# Designing a nanobody against YhcF

YhcF is a bacterial DNA-binding transcriptional regulator of the GntR family.

Target sequence: MILDFNSEKAIYLQLAEAIEDNVLKDIFEEESQIPSTTEMSVSFKINPATAGKGVNLLVDEGIIYKKRGVGMFVSVGAKEKILSKRKESFYEGFICALINEAEKLNITKSEIIKMIERGFDDECN

The site on YhcF was a largely hydrophobic patch, formed by two helices and neighbouring loops and bordered by polar groups. The binder was a nanobody that met it with three loops, CDR1, CDR2 and CDR3.

Starting nanobody: ELQLVESGGGLVQAGGSLTVSCAASGFNVIKYYMGWSRQAPGKERELVAGINVFGITDYADTVKGRFTISRDNAKNTLYLQMNSLKPEDTAMYYCARADPQGGAGVEDFDYWGQGTQVTVSG

Co-folded model of the target and the binder:
């Protein structure tokens, strides 16, 4: 149950994230071969064009590469690239949303900082 | 070096539940397609459950809704939870591994365990 067909996020983006997650978890090691686009299409029950779109996004970003006639492989440095990309999007995806909601609720900057400190002290359950 | 060791089989009454386990050594179960097959006397070995590198599971129609495959990365162990057991489920149950690039058929598995007997009386 990796893909959420009811989500606002496009299926091809969710597939790309699933591949990236396996790279981050060392299930897909750098320079190792990953499942084909066809195998992903079958496994996730999505059409081949959608699977191809997700794969091509990662090829364009240099996270995976294709060897003609052989298959697809994790690029050297892919783990670092994924981490850098996700850290750069963290502000827009989480911090801006947090600040916007805090403004709606009249939560001050000082109060937000205290909540963040509490969260890092293992209070998020 | 590579080993798959099944355990947890036994005698159970129809309608009962049983969990069989497969301890793997020499490789990480999370990096491969892993499956459970079974073979009853006089019958062909059939794949009953599989789990791929994305965690996507698949089941034979005869066990769908009753059996659940899972894995524990910390213990490097594959499980098959079997509920609502029927006498027809009586078989030797085998743990197996396939290359993640290969298909999910019985012929694609490259390593097999010794099996654990499940007997459902009824």
């Amino acid at each position: 149950m990796i893909l959420d067909f009811n989500s606002e996020k496009a299926i091809y983006l969710q597939l790309a994230e699933a591949i990236e997650d396996n790279v981050l978890k060392d299930i897909f090691e750098e320079e190792s071969q990953i499942p084909s686009t066809t195998e992903m299409s079958v496994s996730f029950k999505i059409n081949p064009a959608t699977a191809g779109k997700g794969v091509n996004l990662l090829v364009d970003e240099g996270i995976i590469y294709k060897k003609r006639g052989v298959g697809m492989f994790v690029s050297v440095g892919a783990k670092e690239k994924i981490l850098s990309k996700r850290k750069e999007s963290f502000y827009e995806g989480f911090i801006c949303a947090l600040i916007n909601e805090a403004e709606k609720l009249n939560i001050t900057k000082s109060e937000i900082i205290k909540m963040i400190e509490r969260g890092f002290d293992d209070e998020c359950n | 070096e590579l080993q798959l060791v099944e355990s947890g089989g036994g005698l159970v009454q129809a309608g009962g539940s049983l969990t069989v386990s497969c301890a793997a050594s020499g490789f990480n179960v999370i990096k491969y397609y892993m499956g459970w097959s079974r073979q009853a006397p006089g019958k062909e070995r059939e794949l009953v459950a599989g789990i791929n590198v994305f965690g996507i599971t698949d089941y034979a129609d005869t066990v769908k809704g009753r059996f659940t495959i899972s894995r524990d990365n910390a213990k490097n162990t594959l499980y098959l939870q079997m509920n609502s057991l029927k006498p027809e489920d009586t078989a030797m149950y085998y743990c197996a591994r396939a290359d993640p690039q290969g298909g999910a058929g019985v012929e694609d598995f490259d390593y097999w365990g010794q099996g654990t007997q499940v007997t459902v009386s009824g």

All structures and binding outcomes here were predicted by computation, not measured. Residues are numbered sequentially along each chain, without an antibody numbering scheme.

At the start, Phe54 of CDR2 lay among the target's Ala18, Ile19, Asn22, Phe28, Met40 and Phe44, flanked by the binder's Asn52, Val53 and Ile56. CDR1 contributed Ile30 and Lys31, and CDR3 contributed Gln101. Each candidate was made by mutating the working design, meaning the best design so far, and was compared with it.

## CDR2 and the loops beside it

The first candidate combined Lys31 to Phe in CDR1 with Asp99 to Asn, Gln101 to Tyr and Gly103 to Leu in CDR3. Its predicted binding deteriorated sharply. Lys31 had formed a salt bridge with the target's Glu29, and Gln101 a hydrogen bond to the target backbone at Gln33, while the other two residues had no stable contacts. Phenylalanine cannot form a salt bridge, which may have contributed, but the candidate could not be placed reliably on YhcF, so its new contacts were unknown.

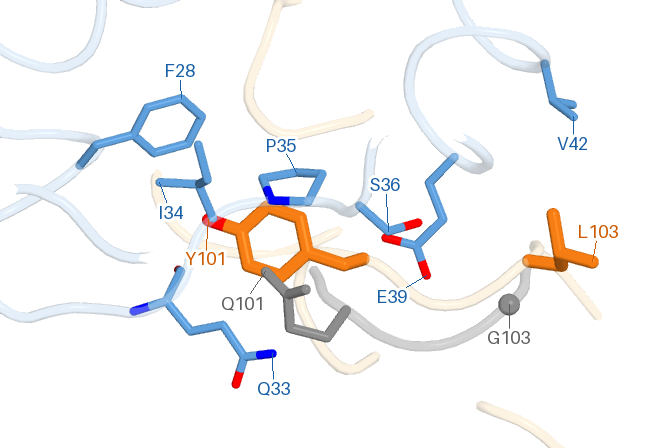
Gln101 to Tyr and Gly103 to Leu are overlaid on the earlier pose, with old side chains gray, new ones orange and target residues, including Gln33 and Pro35, blue. In every panel, a dashed line is a polar contact in that particular model; the description keeps to bonds found in a majority of the models.

The next candidate carried Phe54 to Met, Gly55 to Val, Ile56 to Tyr and Gln101 to Met. Against the working design, it was predicted to bind far more weakly, with no dependable binding geometry. It exchanged the ring in the hydrophobic patch for a flexible chain, enlarged the residue resting on the target's Ser43 and Phe44, and removed the amide at 101. Gly55 had no lasting contact, although valine there could have restricted the loop's shape.

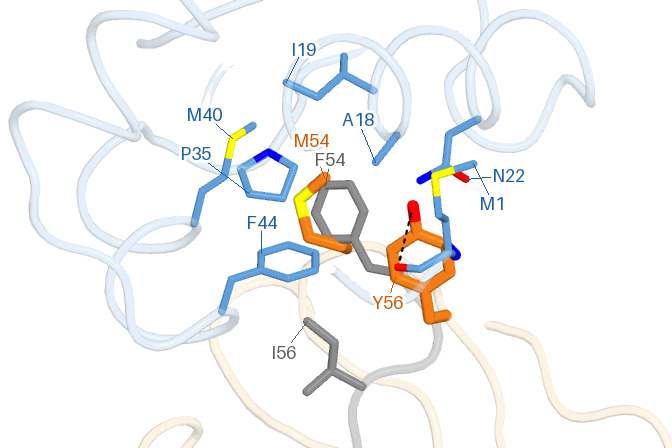
Phe54 to Met and Ile56 to Tyr appear with target residues including Ala18, Met40 and Phe44.

Asn52 to Phe with Gln101 to Trp: modelled binding fell steeply relative to the working design. Asn52 had hydrogen-bonded to the target's Ser43, so both mutations put a large ring in place of a hydrogen-bonding amide. No trustworthy complex emerged, leaving lost polar contacts and crowding as possible causes.

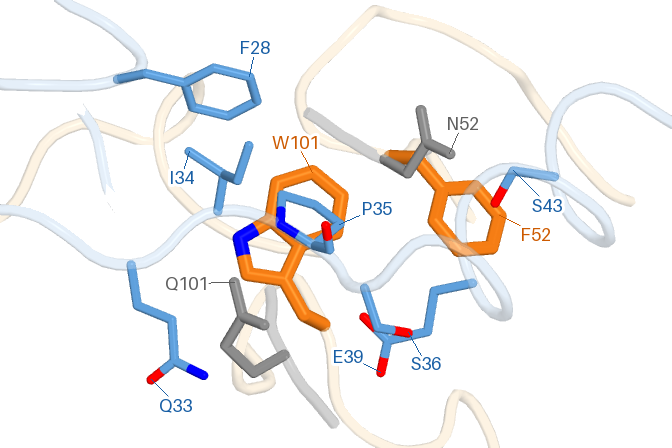
Gln101 to Trp and Asn52 to Phe are superimposed on the earlier pose near the target's Gln33, Pro35 and Ser43.

Within CDR2, Phe54 to Tyr and Ile56 to Leu greatly decreased predicted affinity. Both looked conservative, yet the nanobody's position became uncertain. Tyrosine may have brought a hydroxyl into mostly nonpolar surroundings, where burying it without a partner is costly. Leucine, branching one carbon further out than isoleucine, may have fitted the target's Ser43 and Phe44 less well.

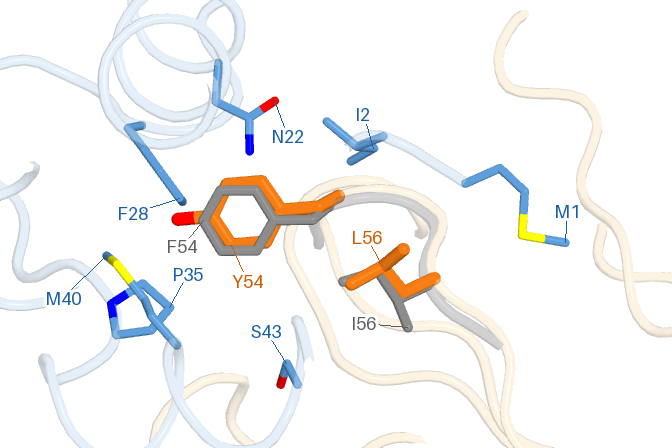
Phe54 to Tyr and Ile56 to Leu are overlaid on the earlier pose beside the target's Phe28, Met40 and Ser43.

The candidate with Asn52 to Leu, Val53 to Ser, Phe54 to Ser and Pro100 to Val showed much poorer computed binding and no well-defined complex. Val53 had rested against the target's Ile27 and Phe28, while Pro100 in CDR3 had only grazed the target's Pro35. The two serines probably removed much of CDR2's hydrophobic surface, and leucine could not reproduce the side-chain hydrogen bonding of Asn52.

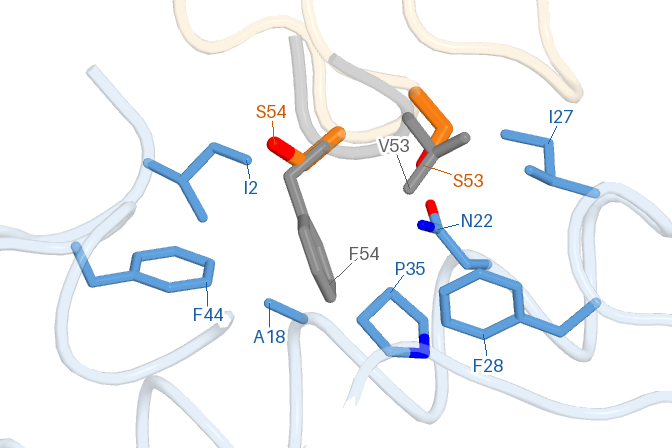
Phe54 to Ser and Val53 to Ser are set on the earlier pose with the target's Ile27, Phe28 and Phe44.

With Ile30 to Leu and Phe54 to Gln, binding was expected to deteriorate severely. Ile30 had leaned on the target's Ile27. A polar amide seemed a poor substitute for the ring at 54, but without a reliable structure the effects could not be separated. The starting nanobody remained the working design.

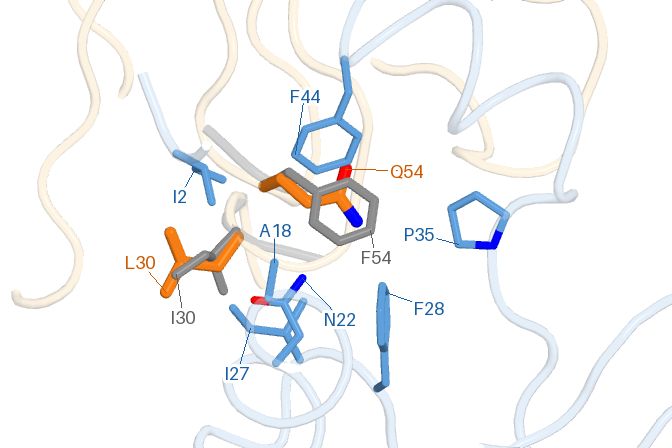
Phe54 to Gln and Ile30 to Leu are overlaid on the earlier pose near the target's Asn22, Ile27 and Phe28.

Another candidate paired Ile30 to Val with Phe54 to Trp. Compared with the working design, it was predicted to bind more tightly, and both mutations were carried forward. Val30 still touched the target's Ile27, as the binder's Lys31 now did too. Trp54 kept most of phenylalanine's packing, reached the target's Pro35, and made hydrogen bonds to the target's Glu39 and, backbone to backbone, Met1. The larger indole plausibly covered the patch more fully, though its effect was not isolated from that of Val30.

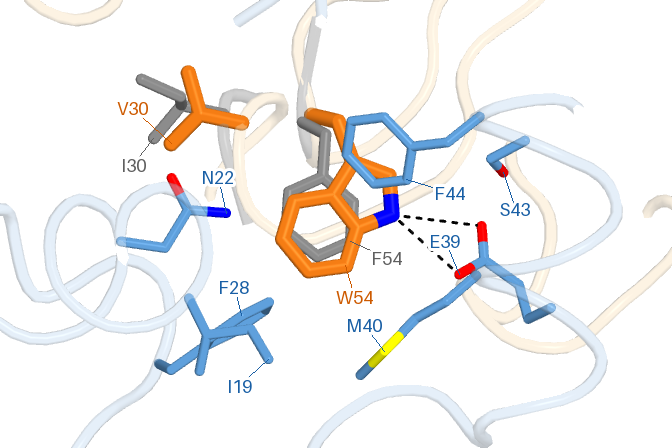
Phe54 to Trp and Ile30 to Val appear with the target's Phe28, Glu39, Met40 and Phe44.

Val30 to Leu, Asn52 to Ile, Val53 to Ala and Pro100 to Asp: predicted binding dropped far below that of the new working design. No arrangement on the target was convincing. Isoleucine offered no side-chain hydrogen bond to the target's Ser43, and alanine had less surface to offer its Phe28. Aspartate may also have been repelled by the target's Glu39, which Pro100 had brushed.

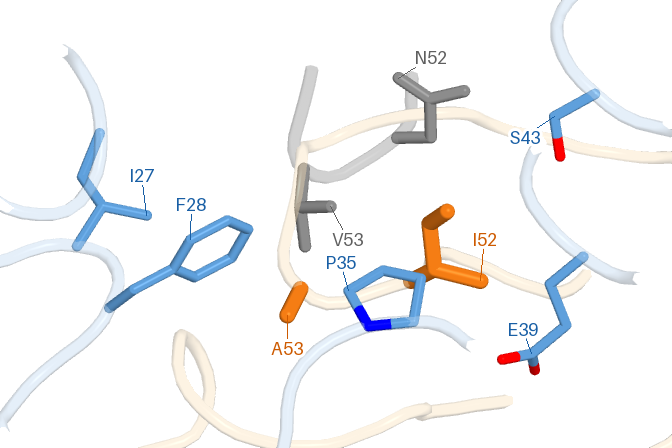
Val53 to Ala and Asn52 to Ile are shown with the target's Ile27, Phe28 and Ser43.

## CDR3 and the target loop around Pro35

Ile56 to Val and Gln101 to Phe decreased the binder's predicted affinity, and the pair was not kept. In the working design, Gln101 now hydrogen-bonded to the target backbone at Ile34 and Ser36. Phe101 traded those bonds for packing along the target's Gln33, Ile34 and Pro35. Val56, one carbon smaller than isoleucine, still met the target's Phe44 but lost Ser43. This candidate alone could not show which change was costly.

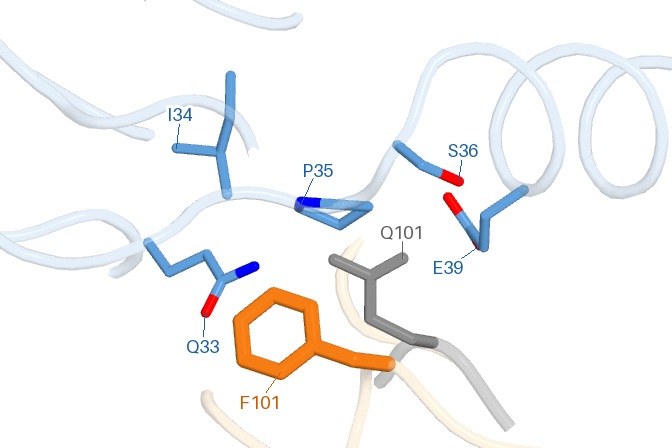
Gln101 to Phe is shown beside the target's Gln33, Ile34, Pro35 and Ser36.

The candidate with Gln101 to Phe and Gly103 to Pro showed essentially unchanged binding in the model, so the working design stood. Phe101 lay along the same target stretch and also touched Glu39, while the binder's Trp54 lost its hydrogen bond to that glutamate. Position 103 made no persistent contact before or after. The ring's packing may have roughly offset the lost hydrogen bonds, which cast suspicion on Val56 in the previous candidate.

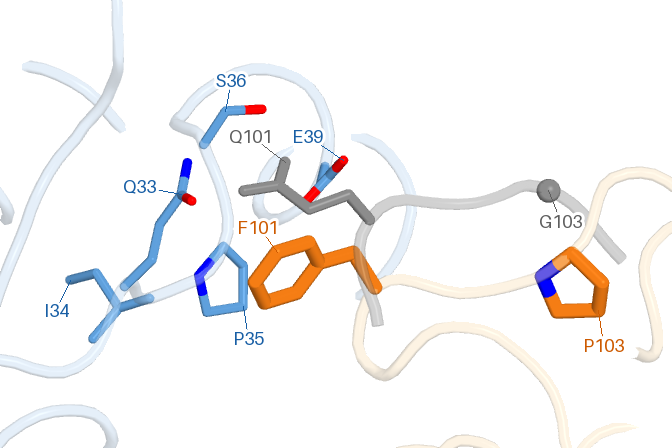
Gln101 to Phe and Gly103 to Pro appear with the target's Gln33, Pro35 and Glu39.

For Asn52 to Gln with Pro100 to Tyr, predicted binding deteriorated greatly, and the complex could not be modelled with confidence. Glutamine kept the amide, but its extra carbon may have misaligned the hydrogen bond to the target's Ser43. Alternatively, tyrosine may have been too bulky where proline had only skimmed the target's Pro35 and Glu39.

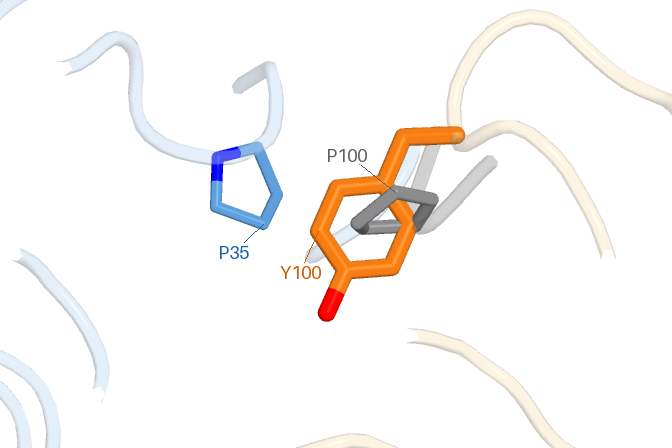
Pro100 to Tyr is superimposed on the earlier pose beside the target's Pro35.

Pro100 to Ser came next, together with Gln101 to Phe. Set against the working design, this candidate was predicted to bind more tightly, and it took that design's place. Phe101 again covered the target's Gln33, Ile34 and Pro35, and Trp54 again lost its bond to the target's Glu39. Ser100 made no stable contact. Because Phe101 had brought no gain in the candidates that retained Pro100, serine may have helped indirectly, by freeing the backbone to seat the ring.

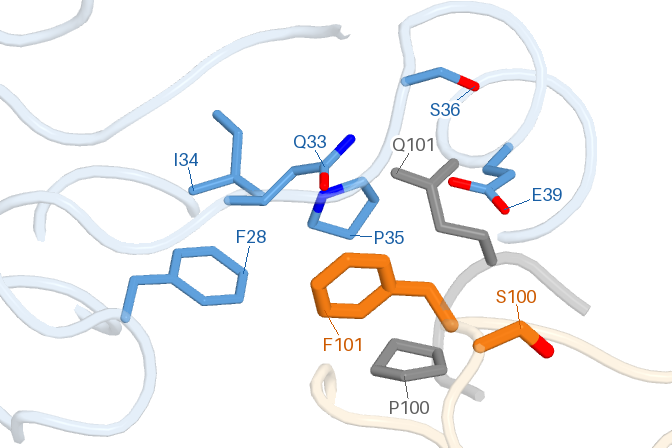
Gln101 to Phe and Pro100 to Ser are shown with the target's Gln33, Ile34 and Pro35.

## The hydrophobic patch and its surroundings

Val30 to Met with Ile56 to Arg: computed binding deteriorated sharply versus the working design. Met30 packed against the target's Ile27, which valine by then scarcely reached. Arg56 kept contact with the target's Phe44 and hydrogen-bonded to the backbone of its Ser43, but brought a positive charge close to the target's Lys45. That repulsion, with the cost of partly burying a charge, may have outweighed the added contacts, although a penalty from Met30 could not be excluded.

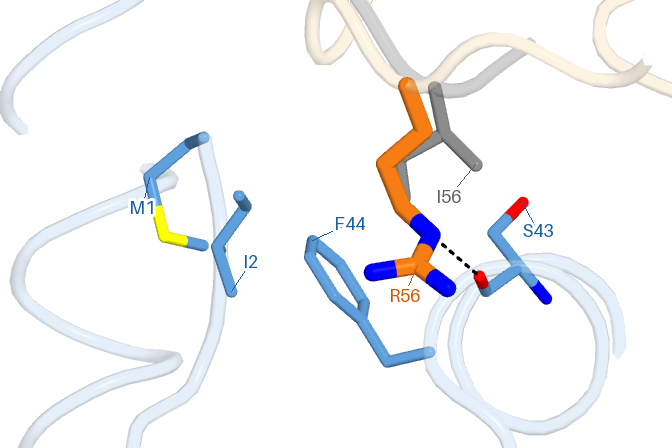
Ile56 to Arg appears with the target's Met1, Ile2, Ser43 and Phe44.

Trp54 to His and Phe101 to Asn greatly reduced the nanobody's expected affinity and left its placement unresolved. Both mutations put smaller, more polar side chains where large rings had covered the hydrophobic patch and the adjoining target loop. Lost nonpolar packing at one or both positions was a likely explanation.

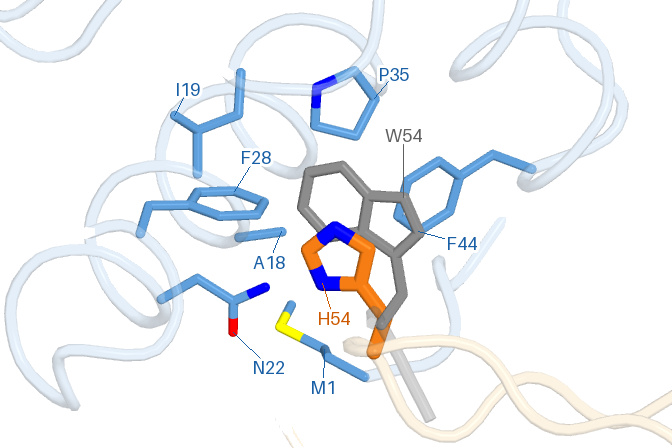
Trp54 to His is overlaid on the earlier pose among the target's Ala18, Phe28, Pro35 and Phe44.

The candidate with Asn28 to Thr in CDR1 and Ala98 to Ser, Gly103 to Pro and Ala104 to Arg in CDR3 showed better predicted binding, and all four mutations were kept. None of these positions touched the target consistently before or after, so the contacts did not explain the gain. A change in loop shape or stiffness was one possibility.

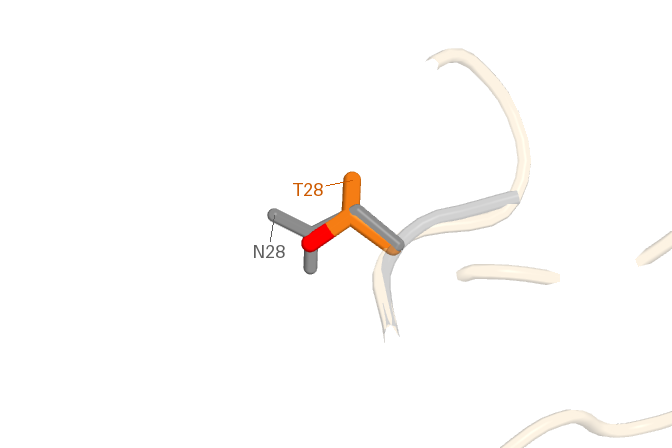
Asn28 to Thr is shown with no target residue close enough to be drawn.

With Val30 to Tyr, Lys31 to Tyr, Asn52 to Ser and Trp54 to Phe, binding was predicted to worsen drastically, and no credible complex resulted. The candidate gave up the charge that paired with the target's Glu29, shortened the partner of its Ser43 and shrank the central ring. Phenylalanine at 54 had supported a defined interface at the start, so that reversion alone seemed unlikely to explain the whole loss.

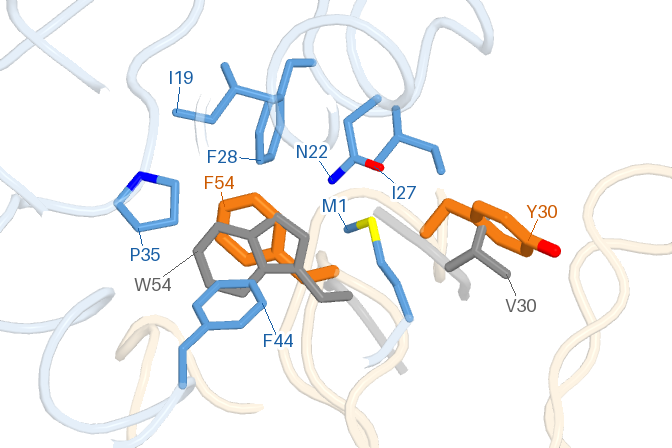
Trp54 to Phe and Val30 to Tyr appear with the target's Ile27, Phe28, Pro35 and Phe44.

Val30 to Tyr was also paired with Trp54 to Leu. Relative to the working design, this candidate was modelled as binding far more weakly, with no settled orientation. Leucine was hydrophobic but probably too small to span the target's Phe28, Pro35, Met40 and Phe44 as the flat indole had. Tyrosine may also have crowded the target's Ile27, which valine had touched only lightly.

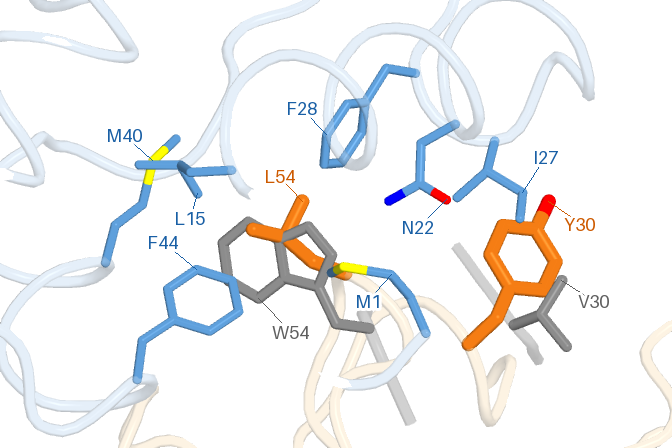
Trp54 to Leu and Val30 to Tyr are shown with the target's Ile27, Phe28, Met40 and Phe44.

## The interface as a whole

The best design overall carried Asn28 to Thr, Ile30 to Val, Phe54 to Trp, Ala98 to Ser, Pro100 to Ser, Gln101 to Phe, Gly103 to Pro and Ala104 to Arg. It was predicted to bind far better than the starting nanobody, and its interface was modelled with confidence.

Final nanobody: ELQLVESGGGLVQAGGSLTVSCAASGFTVVKYYMGWSRQAPGKERELVAGINVWGITDYADTVKGRFTISRDNAKNTLYLQMNSLKPEDTAMYYCARSDSFGPRGVEDFDYWGQGTQVTVSG

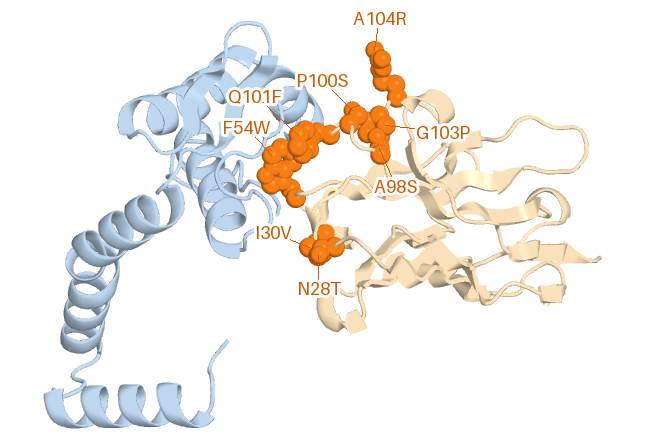
The final complex is shown with the target pale blue, the binder pale orange and the side chains that differ from the start as orange spheres.

The predictions favored a binder centred on CDR2, with a large, mostly nonpolar aromatic side chain at 54. In the best design, tryptophan there covered the target's Phe28, Pro35, Met40, Ser43 and Phe44 and made a backbone hydrogen bond with its Met1. Around it, the predictions favored the short amide of Asn52 for the target's Ser43, Val53 for packing on the target's Phe28 and a backbone bond to its Asn22, and Ile56 against the target's Ser43 and Phe44.

On the other loops, they favored a positive Lys31 opposite the target's Glu29, a small Val30, and a Phe101 ring along the target's Gln33 to Pro35, accompanied by Ser100. The noncontacting mutations at 28, 98, 103 and 104 were favored as a group.

The predictions argued against small, polar or aliphatic residues at 54, replacing Lys31, Asn52 or Val53, adding bulk at 30, and reshaping 56 or giving it a positive charge near the target's Lys45. Since every candidate carried several mutations, these preferences were inferred from combinations.